Mutations in an antibody Fv directed at a Ferroglobus DsrE family protein

The starting design was an antibody Fv modelled against a DsrE family protein from Ferroglobus, or possibly one domain of it. All structures and effects on binding described here were predicted by computation, not measured.

Target: MKNVSVIFHSGSYDRVHHGLSIALSALLMGGKAKLYFTHASLKYVKKGVKPSEKIVVEGDEYYAERYVSSVEEGHVEKLEEMIRYCKEVGAEIYACPASMAMLNISRDELIDEVDEVIGLSDFINRSKDFDLIFI

Starting design: VH: EVQLVQSGAEVKKPGESLRISCKGSGYTSGNSQDTWVRQMPGKGLEWMGRIMPGYSFRNYSPSFQGHVTISADKSISTAYLQWSSLKASDTAMYYCARSRKQLRGDFEYWGQGTLVTVSS VL: DIQMTQSPSSLSASVGDRVTITCRASQSVSDRLNWYQQKPGKAPKLLIYAASTLQSGVPSRFSGSGSGTDFTLTISSLQPEDFATYYCQQWSPVSPLTFGQGTKVEIK

Predicted starting complex, target first:
């Protein structure tokens, strides 16, 4: 059984989406997943414009264009739906308070899927015996 | 060309066990999603359950939970639907369906159906 | 469980008519809504996926619209081969799937 903890740092849609795909795969295999949103990734757990309506992909221009087209054509599942799927199968979702303070994000601006605002040391402690993945 | 071929019609008595099959061909087995659908005579489509063999994940409609078992053998691209104890109310047409994309429920491939008749 | 309710249960129409079938979900399914056609004695055939995307090989007279809880299948000009029963179906990679009860389209 695979248990994963994913720390999201990146603001790039495709990277965060892939981290959610890793988590969903672990959950569907009967494992556990803990998700920790920090830094630029916090925008993906903010209320407001859905991530799929304003896709930001870092990297070479051709790759970014192809990726955005793939999401729009329905070949890549929407990021906000991936978060919901993970939550439905038992993912634990956390946000970093230091990152929130840096970005002027209050707790009531976070989507309902976020379970708690906890510090990094607390997240690491809860991730004992989990495979830790940084994205 | 992708095809799903189901095992042949069955005539059974209440209390007997049964396993029917759905074999796919025409594509390299990747991770797919296999579903089973019941259609009682003159009635609509009822989703029974599915399996995602790549994850060993499966779930069932509440109406069928505990009554049937869905399984798969990836090495021969075959999904199975099994009853440990048939009831007369299991008399129906049973379809398998398959999505090429493991996480999607867009069933573009369907078997021809297996008629199961359960009577004393 | 998400319940799918189709309307009407049946309808009679003539060749050339515009036909509209609706499907309502008991809670939001986003765009995870498919439409199938079934003729007597045959397996269902996928027509539309992702609420509005036409499956390859399906005539352009078929179209789908909607998102969330309210969805519509439209046949712009009914053809003889379109007399069949139509089903909507919601899905999730993690939760149970459900079909609507079906809409039978009959010749008038």
């Amino acid at each position: 059984m695979k248990n994963v903890s994913v720390i999201f740092h990146s603001g790039s849609y495709d990277r965060v989406h892939h981290g959610l795909s890793i988590a969903l795969s672990a959950l569907l295999m009967g494992g556990k997943a803990k998700l920790y949103f920090t830094h630029a990734s916090l925008k993906y757990v903010k209320k407001g414009v859905k991530p799929s309506e304003k896709i930001v992909v870092e990297g070479d221009e051709y790759y970014a264009e192809r990726y955005v087209s793939s999401v729009e054509e329905g070949h890549v599942e929407k990021l906000e739906e991936m978060i919901r799927y993970c939550k439905e199968v038992g993912a634990e979702i956390y946000a970093c308070p230091a990152s929130m303070a840096m970005l002027n994000i209050s707790r009531d601006e976070l989507i309902d899927e976020v379970d708690e605002v906890i510090g990094l040391s607390d997240f690491i402690n809860r991730s004992k015996d989990f495979d830790l993945i940084f994205i | 060309e992708v095809q799903l071929v189901q095992s042949g019609a069955e005539v059974k008595k209440p209390g007997e066990s049964l396993r029917i099959s759905c074999k796919g061909s025409g594509y390299t087995s990747g991770n797919s999603q296999d579903t089973w659908v019941r259609q009682m005579p003159g009635k609509g489509l009822e989703w029974m359950g599915r399996i995602m063999p790549g994850y060993s994940f499966r779930n069932y409609s509440p109406s069928f939970q505990g009554h049937v078992t869905i399984s798969a053998d990836k090495s021969i691209s075959t999904a199975y639907l099994q009853w440990s104890s048939l009831k007369a109310s299991d008399t129906a047409m049973y379809y398998c369906a398959r999505s090429r994309k493991q996480l999607r429920g867009d069933f573009e491939y369907w078997g021809q159906g297996t008629l199961v008749t359960v009577s004393s | 469980d998400i319940q799918m309710t189709q309307s009407p249960s049946s309808l009679s129409a003539s060749v050339g008519d515009r036909v509209t079938i609706t499907c309502r979900a008991s809670q939001s399914v986003s765009d995870r809504l498919n439409w199938y056609q079934q003729k007597p004695g045959k397996a269902p055939k996928l027509l539309i996926y992702a609420a509005s995307t036409l499956q390859s090989g399906v005539p352009s007279r078929f179209s789908g619209s909607g998102s969330g809880t309210d969805f519509t299948l439209t046949i712009s000009s009914l053809q003889p081969e379109d007399f069949a029963t139509y089903y909507c179906q919601q899905w999730s990679p993690v939760s149970p799937l459900t079909f609507g009860q079906g809409t039978k389209v009959e010749i008038k």

Residues are numbered sequentially along each chain; H: and L: mark the antibody's heavy and light chains, and unprefixed residues belong to the target. In CDR-H2, H:Y55 lay against S25, L28 and M29, and H:F57 against L28. H:R104 in CDR-H3 formed a salt bridge with the loop residue E77. The light chain faced a helix, where L:R32 paired with E81 and rested on Y85, close to the like charge of R84. In CDR-L3, L:P93 met Y85, L:V94 met E88 and V89, and L:S95 hydrogen-bonded to E88.

1. The first round, H:Y55N + H:F57Y, altered both aromatic residues lying on L28. The variant ranked far lower than the starting design, and no reliable pose emerged. A small, polar asparagine probably covered this largely nonpolar patch poorly, although the two mutations were not separated.

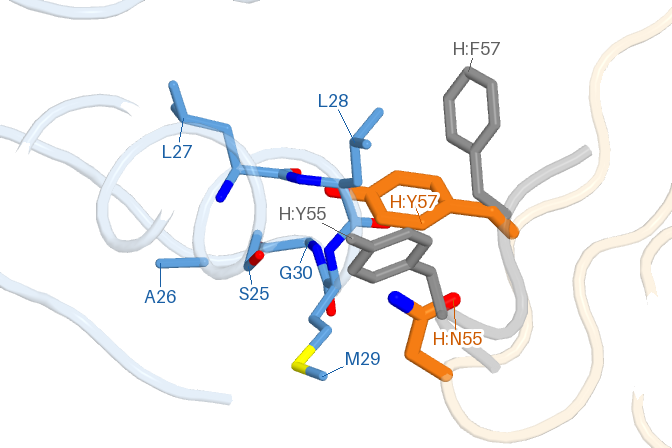
H:Y55N + H:F57Y near target S25, L28 and M29, with old side chains gray, new ones orange and target residues blue. Only one of the repeated predictions is pictured each time, with dashes for its possible hydrogen bonds; the text goes by what most predictions agree on, which may be fewer bonds.

2. H:L103F + L:S30D replaced a CDR-H3 leucine that grazed L24 and L28 and a CDR-L1 serine that grazed E81. The pair ranked lower. The phenylalanine packed against both target leucines, while the aspartate bridged to R84 but sat near E81. Charge repulsion or the bulkier ring may have outweighed the added contacts.

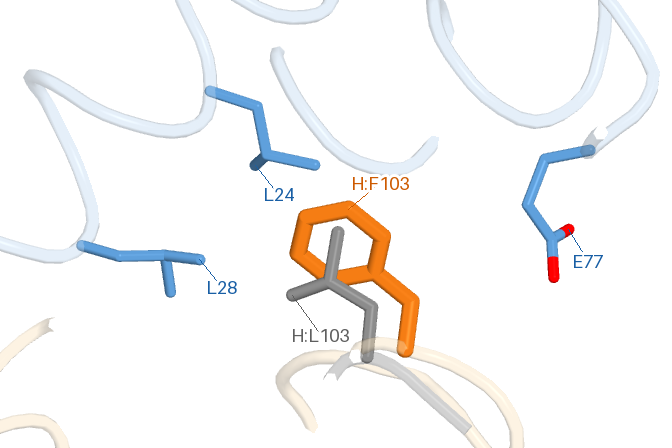
H:L103F beside target L24, L28 and E77.

3. L:V94W enlarged the valine resting on E88 and V89, and the design ranked lower. The tryptophan kept those contacts and reached Y85, as did L:W91, but L:R32 lost both its salt bridge to E81 and its packing on Y85. The large ring seems to have been accommodated at its neighbours' expense.

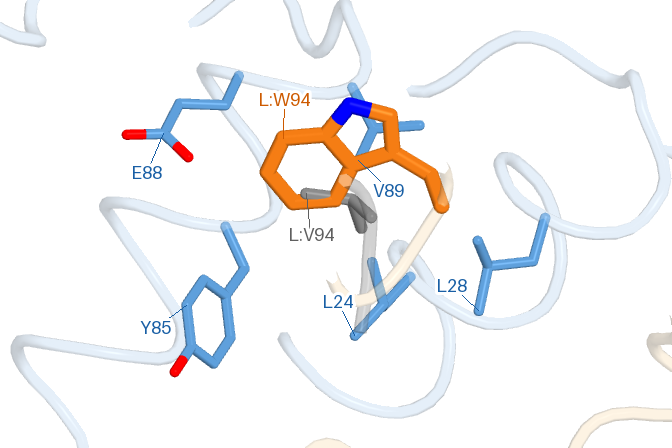
L:V94W among target Y85, E88 and V89.

4. L:S95G removed the side chain of the serine hydrogen-bonded to E88. A lower ranking followed. Glycine made no lasting contact with the target, suggesting that the bond to the carboxylate, or the firmer backbone of serine, had been useful.

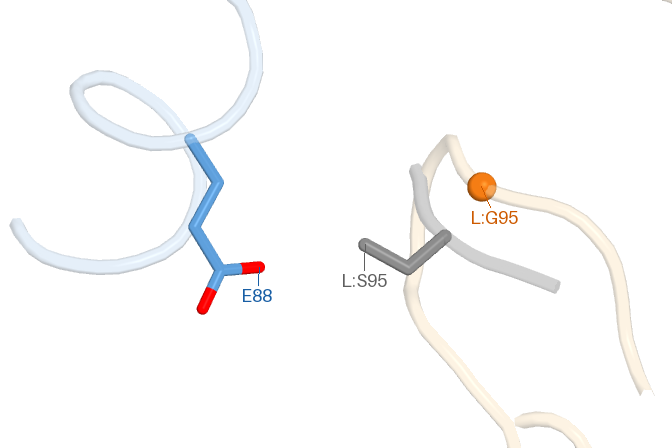
L:S95G beside target E88.

5. In CDR-H2, H:M52Y exchanged a methionine that only brushed L28. The ranking was essentially unchanged, and the methionine stayed. The tyrosine found no steady partner, so this position probably contributed little with either residue.

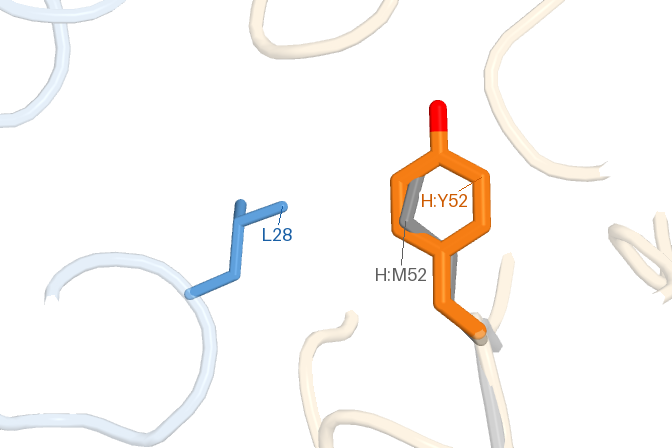
H:M52Y near target L28.

6. H:Y55F + H:R104K took the hydroxyl from the ring on S25, L28 and M29 and swapped the basic residue paired with E77. Together they ranked lower. Lysine preserved the salt bridge, whereas phenylalanine held S25 and L28 but lost M29. The shorter reach of the ring is a plausible cause, though it was not tested alone.

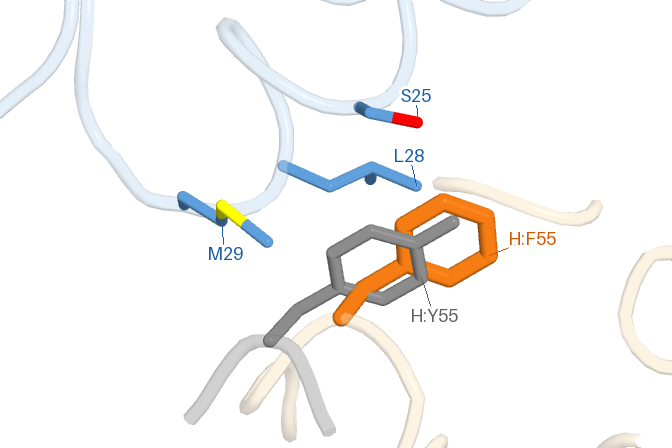
H:Y55F against target S25, L28 and M29.

7. L:P93A replaced the CDR-L3 proline that lay on Y85. This single mutation ranked far lower and left the model without a dependable pose. Alanine presumably offered too little nonpolar surface to the tyrosine ring.

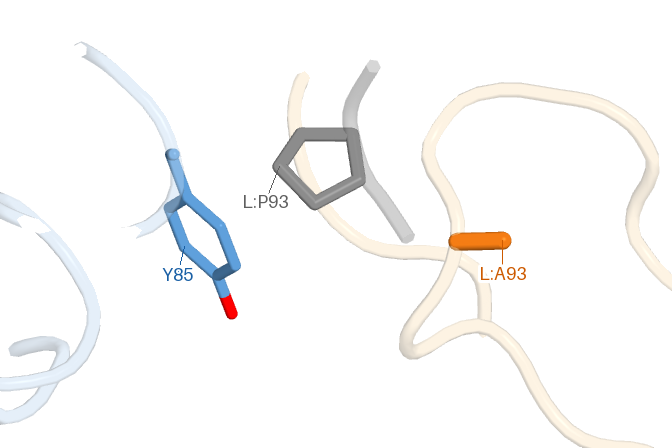
L:P93A beside target Y85, with the two designs superimposed.

8. L:D31T + L:V94F changed a CDR-L1 aspartate in marginal contact with K78 and the valine on E88 and V89. The result ranked far lower, with no trustworthy binding arrangement. As in round 3, an aromatic ring may have been too large at L:94, but the lost negative charge could also have mattered.

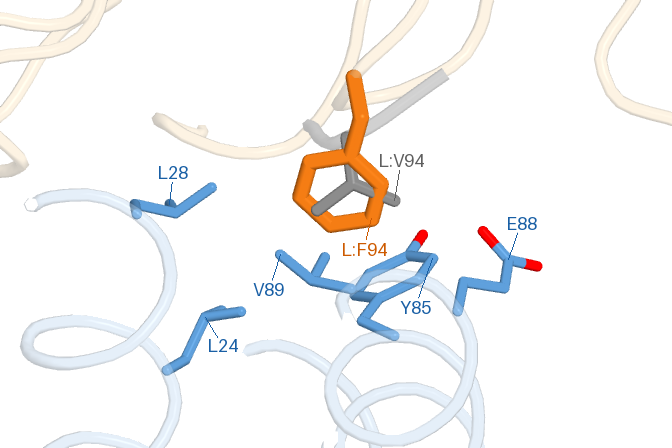
L:V94F near target Y85, E88 and V89.

9. H:Y55R put arginine in place of the tyrosine covering S25, L28 and M29. The design ranked far lower and could not be placed with confidence. A flexible, charged side chain was probably ill suited to a patch that offered it no acidic partner.

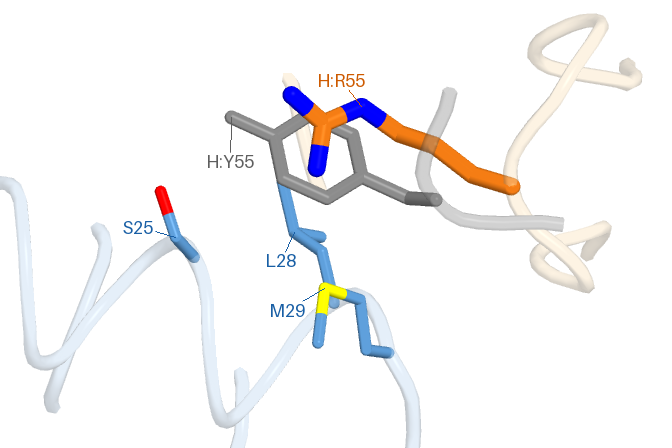
H:Y55R near target S25, L28 and M29.

10. H:G54S + H:R104K combined mutations at a CDR-H2 glycine with no regular target contact and at the arginine bridging to E77. The variant ranked about level with the best design so far and was not kept. The serine stayed clear of the target, and the lysine hydrogen-bonded to the backbone of G74 instead of pairing with E77. That salt bridge thus appeared replaceable, and H:Y55F became the likelier cause of the decline in round 6.

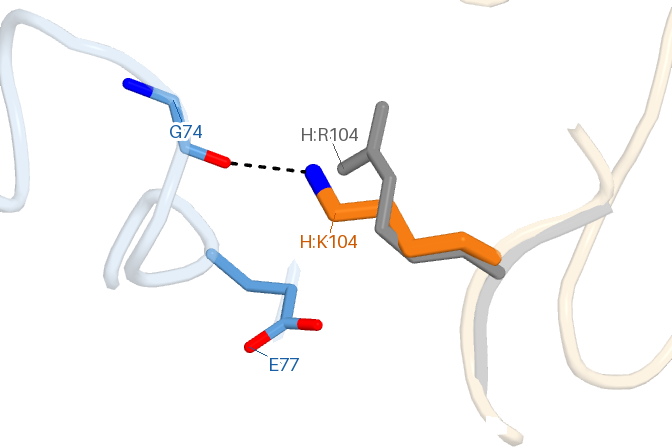
H:R104K near target G74 and E77.

11. L:S92G altered a CDR-L3 serine that made only glancing contact with E88. The ranking fell far lower, and the pose became uncertain. So faint a contact does not explain this; glycine may have loosened the loop.

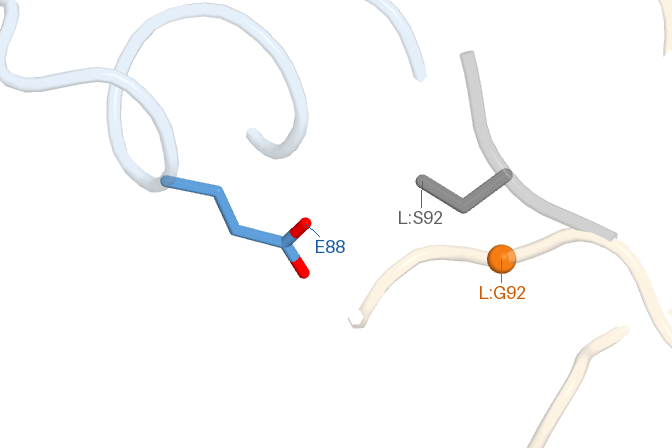
L:S92G near target E88, with the two designs superimposed.

12. H:K101S + H:R104S shortened two basic residues of CDR-H3, the lysine that brushed H75 and the arginine paired with E77. This variant ranked higher and became the best design so far. H:S101 packed against H75 and E77 and hydrogen-bonded to E77, while H:S104 scarcely reached it. H:R100 came to rest on G74 and L:W91 on Y85, although L:R32 lost its bridge to E81 and L:D31 moved near that like charge. The shorter side chains probably let CDR-H3 settle closer to the target loop, but neither mutation can be credited alone.

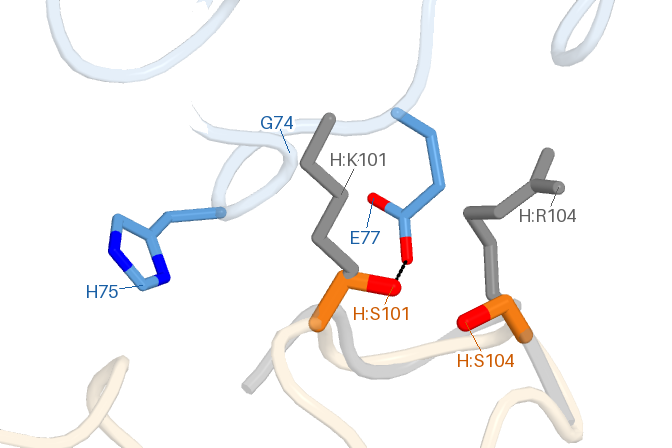
H:K101S + H:R104S at target G74, H75 and E77, with the two designs superimposed.

13. On this background, L:P93I replaced the proline lying on Y85. It ranked higher and was carried forward with both serines. Isoleucine kept Y85 and added V89, so its branched side chain likely covered more of the helix's nonpolar face than proline or alanine could.

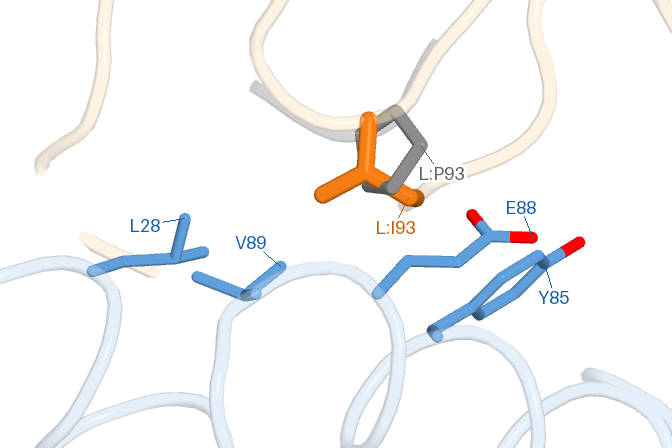
L:P93I among target L28, Y85, E88 and V89.

14. H:S101A + H:L103Q changed the serine that lay on H75 and bonded to E77, along with the leucine that by now packed against L24, E77, M82 and Y85 and bonded to E77 through its backbone. The pair ranked far lower than the best design so far. Alanine only skimmed the target loop, and glutamine lost L24. Both hydrogen bonds vanished, as did the backbone bonds from H:R100 to H75 and from H:Q102 to E77. Losing the hydroxyl, placing an amide among nonpolar residues, or both, apparently unseated CDR-H3.

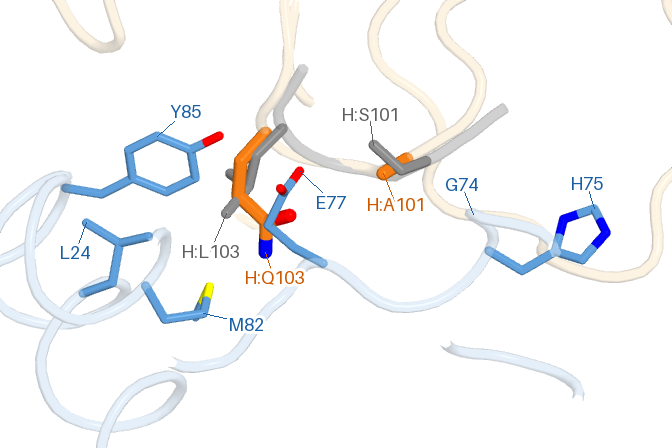
H:S101A + H:L103Q among target L24, H75, E77, M82 and Y85.

15. L:I93M substituted methionine for the isoleucine on Y85 and V89. The variant ranked lower, so isoleucine remained. Methionine kept both contacts and added L24, and H:R100 gained packing on H75. The contacts do not account for the decline, though a more flexible chain may cost more to hold in place.

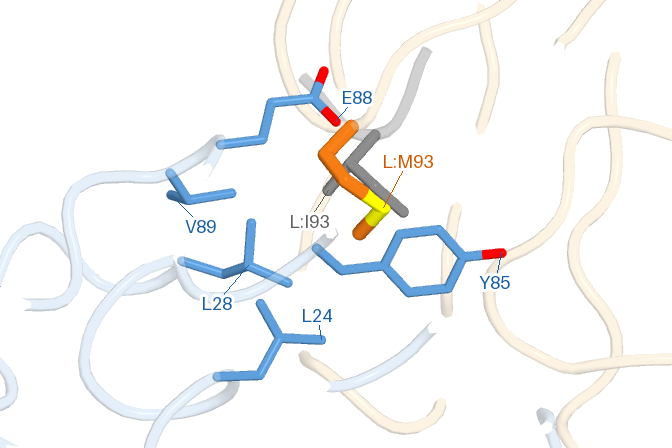
L:I93M among target L24, Y85 and V89.

The best design overall came from round 13 and carried H:K101S + H:R104S + L:P93I. It ranked far higher than the start, with a confidently predicted interface.

Final design: VH: EVQLVQSGAEVKKPGESLRISCKGSGYTSGNSQDTWVRQMPGKGLEWMGRIMPGYSFRNYSPSFQGHVTISADKSISTAYLQWSSLKASDTAMYYCARSRSQLSGDFEYWGQGTLVTVSS VL: DIQMTQSPSSLSASVGDRVTITCRASQSVSDRLNWYQQKPGKAPKLLIYAASTLQSGVPSRFSGSGSGTDFTLTISSLQPEDFATYYCQQWSIVSPLTFGQGTKVEIK

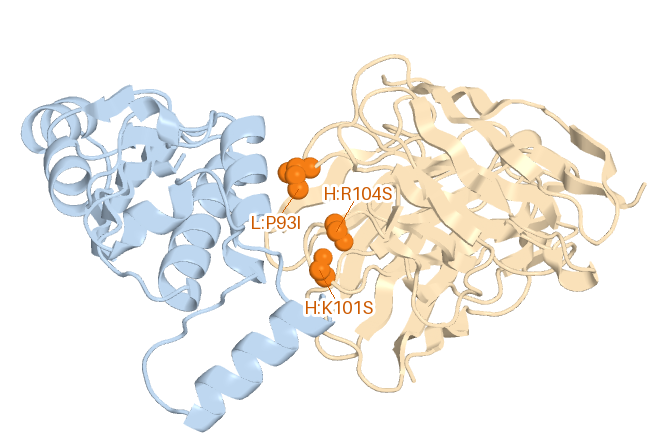
The final complex, with the target pale blue, the binder pale orange and the side chains that differ from the start shown as orange spheres.

The predictions favor a binder that engages three parts of this target. The patch at L24, S25 and L28 suits aromatic cover, with tyrosine at H:55 and phenylalanine alongside at H:57. The loop bearing G74, H75 and E77 suits a close CDR-H3, with serines at H:101 and H:104, hydrogen bonds from the H:S101 side chain and the surrounding backbone, and leucine at H:103 reaching L24, M82 and Y85. The helix face at Y85 and V89 suits compact, branched side chains, isoleucine at L:93 and valine at L:94, beside L:W91. At its charged edge, the final model has L:S30 and L:D31 engaging R84 and L:R32 pairing with E88.

The predictions disfavor arginine at H:55, alanine or methionine at L:93, tryptophan at L:94, and glycine at L:92 or L:95. Judged only from paired mutations, asparagine or phenylalanine at H:55, phenylalanine or glutamine at H:103, alanine at H:101 and phenylalanine at L:94 also warrant caution. Added contacts alone did not ensure better predicted binding, and longer or bulkier side chains repeatedly touched more of the target in designs that ranked lower.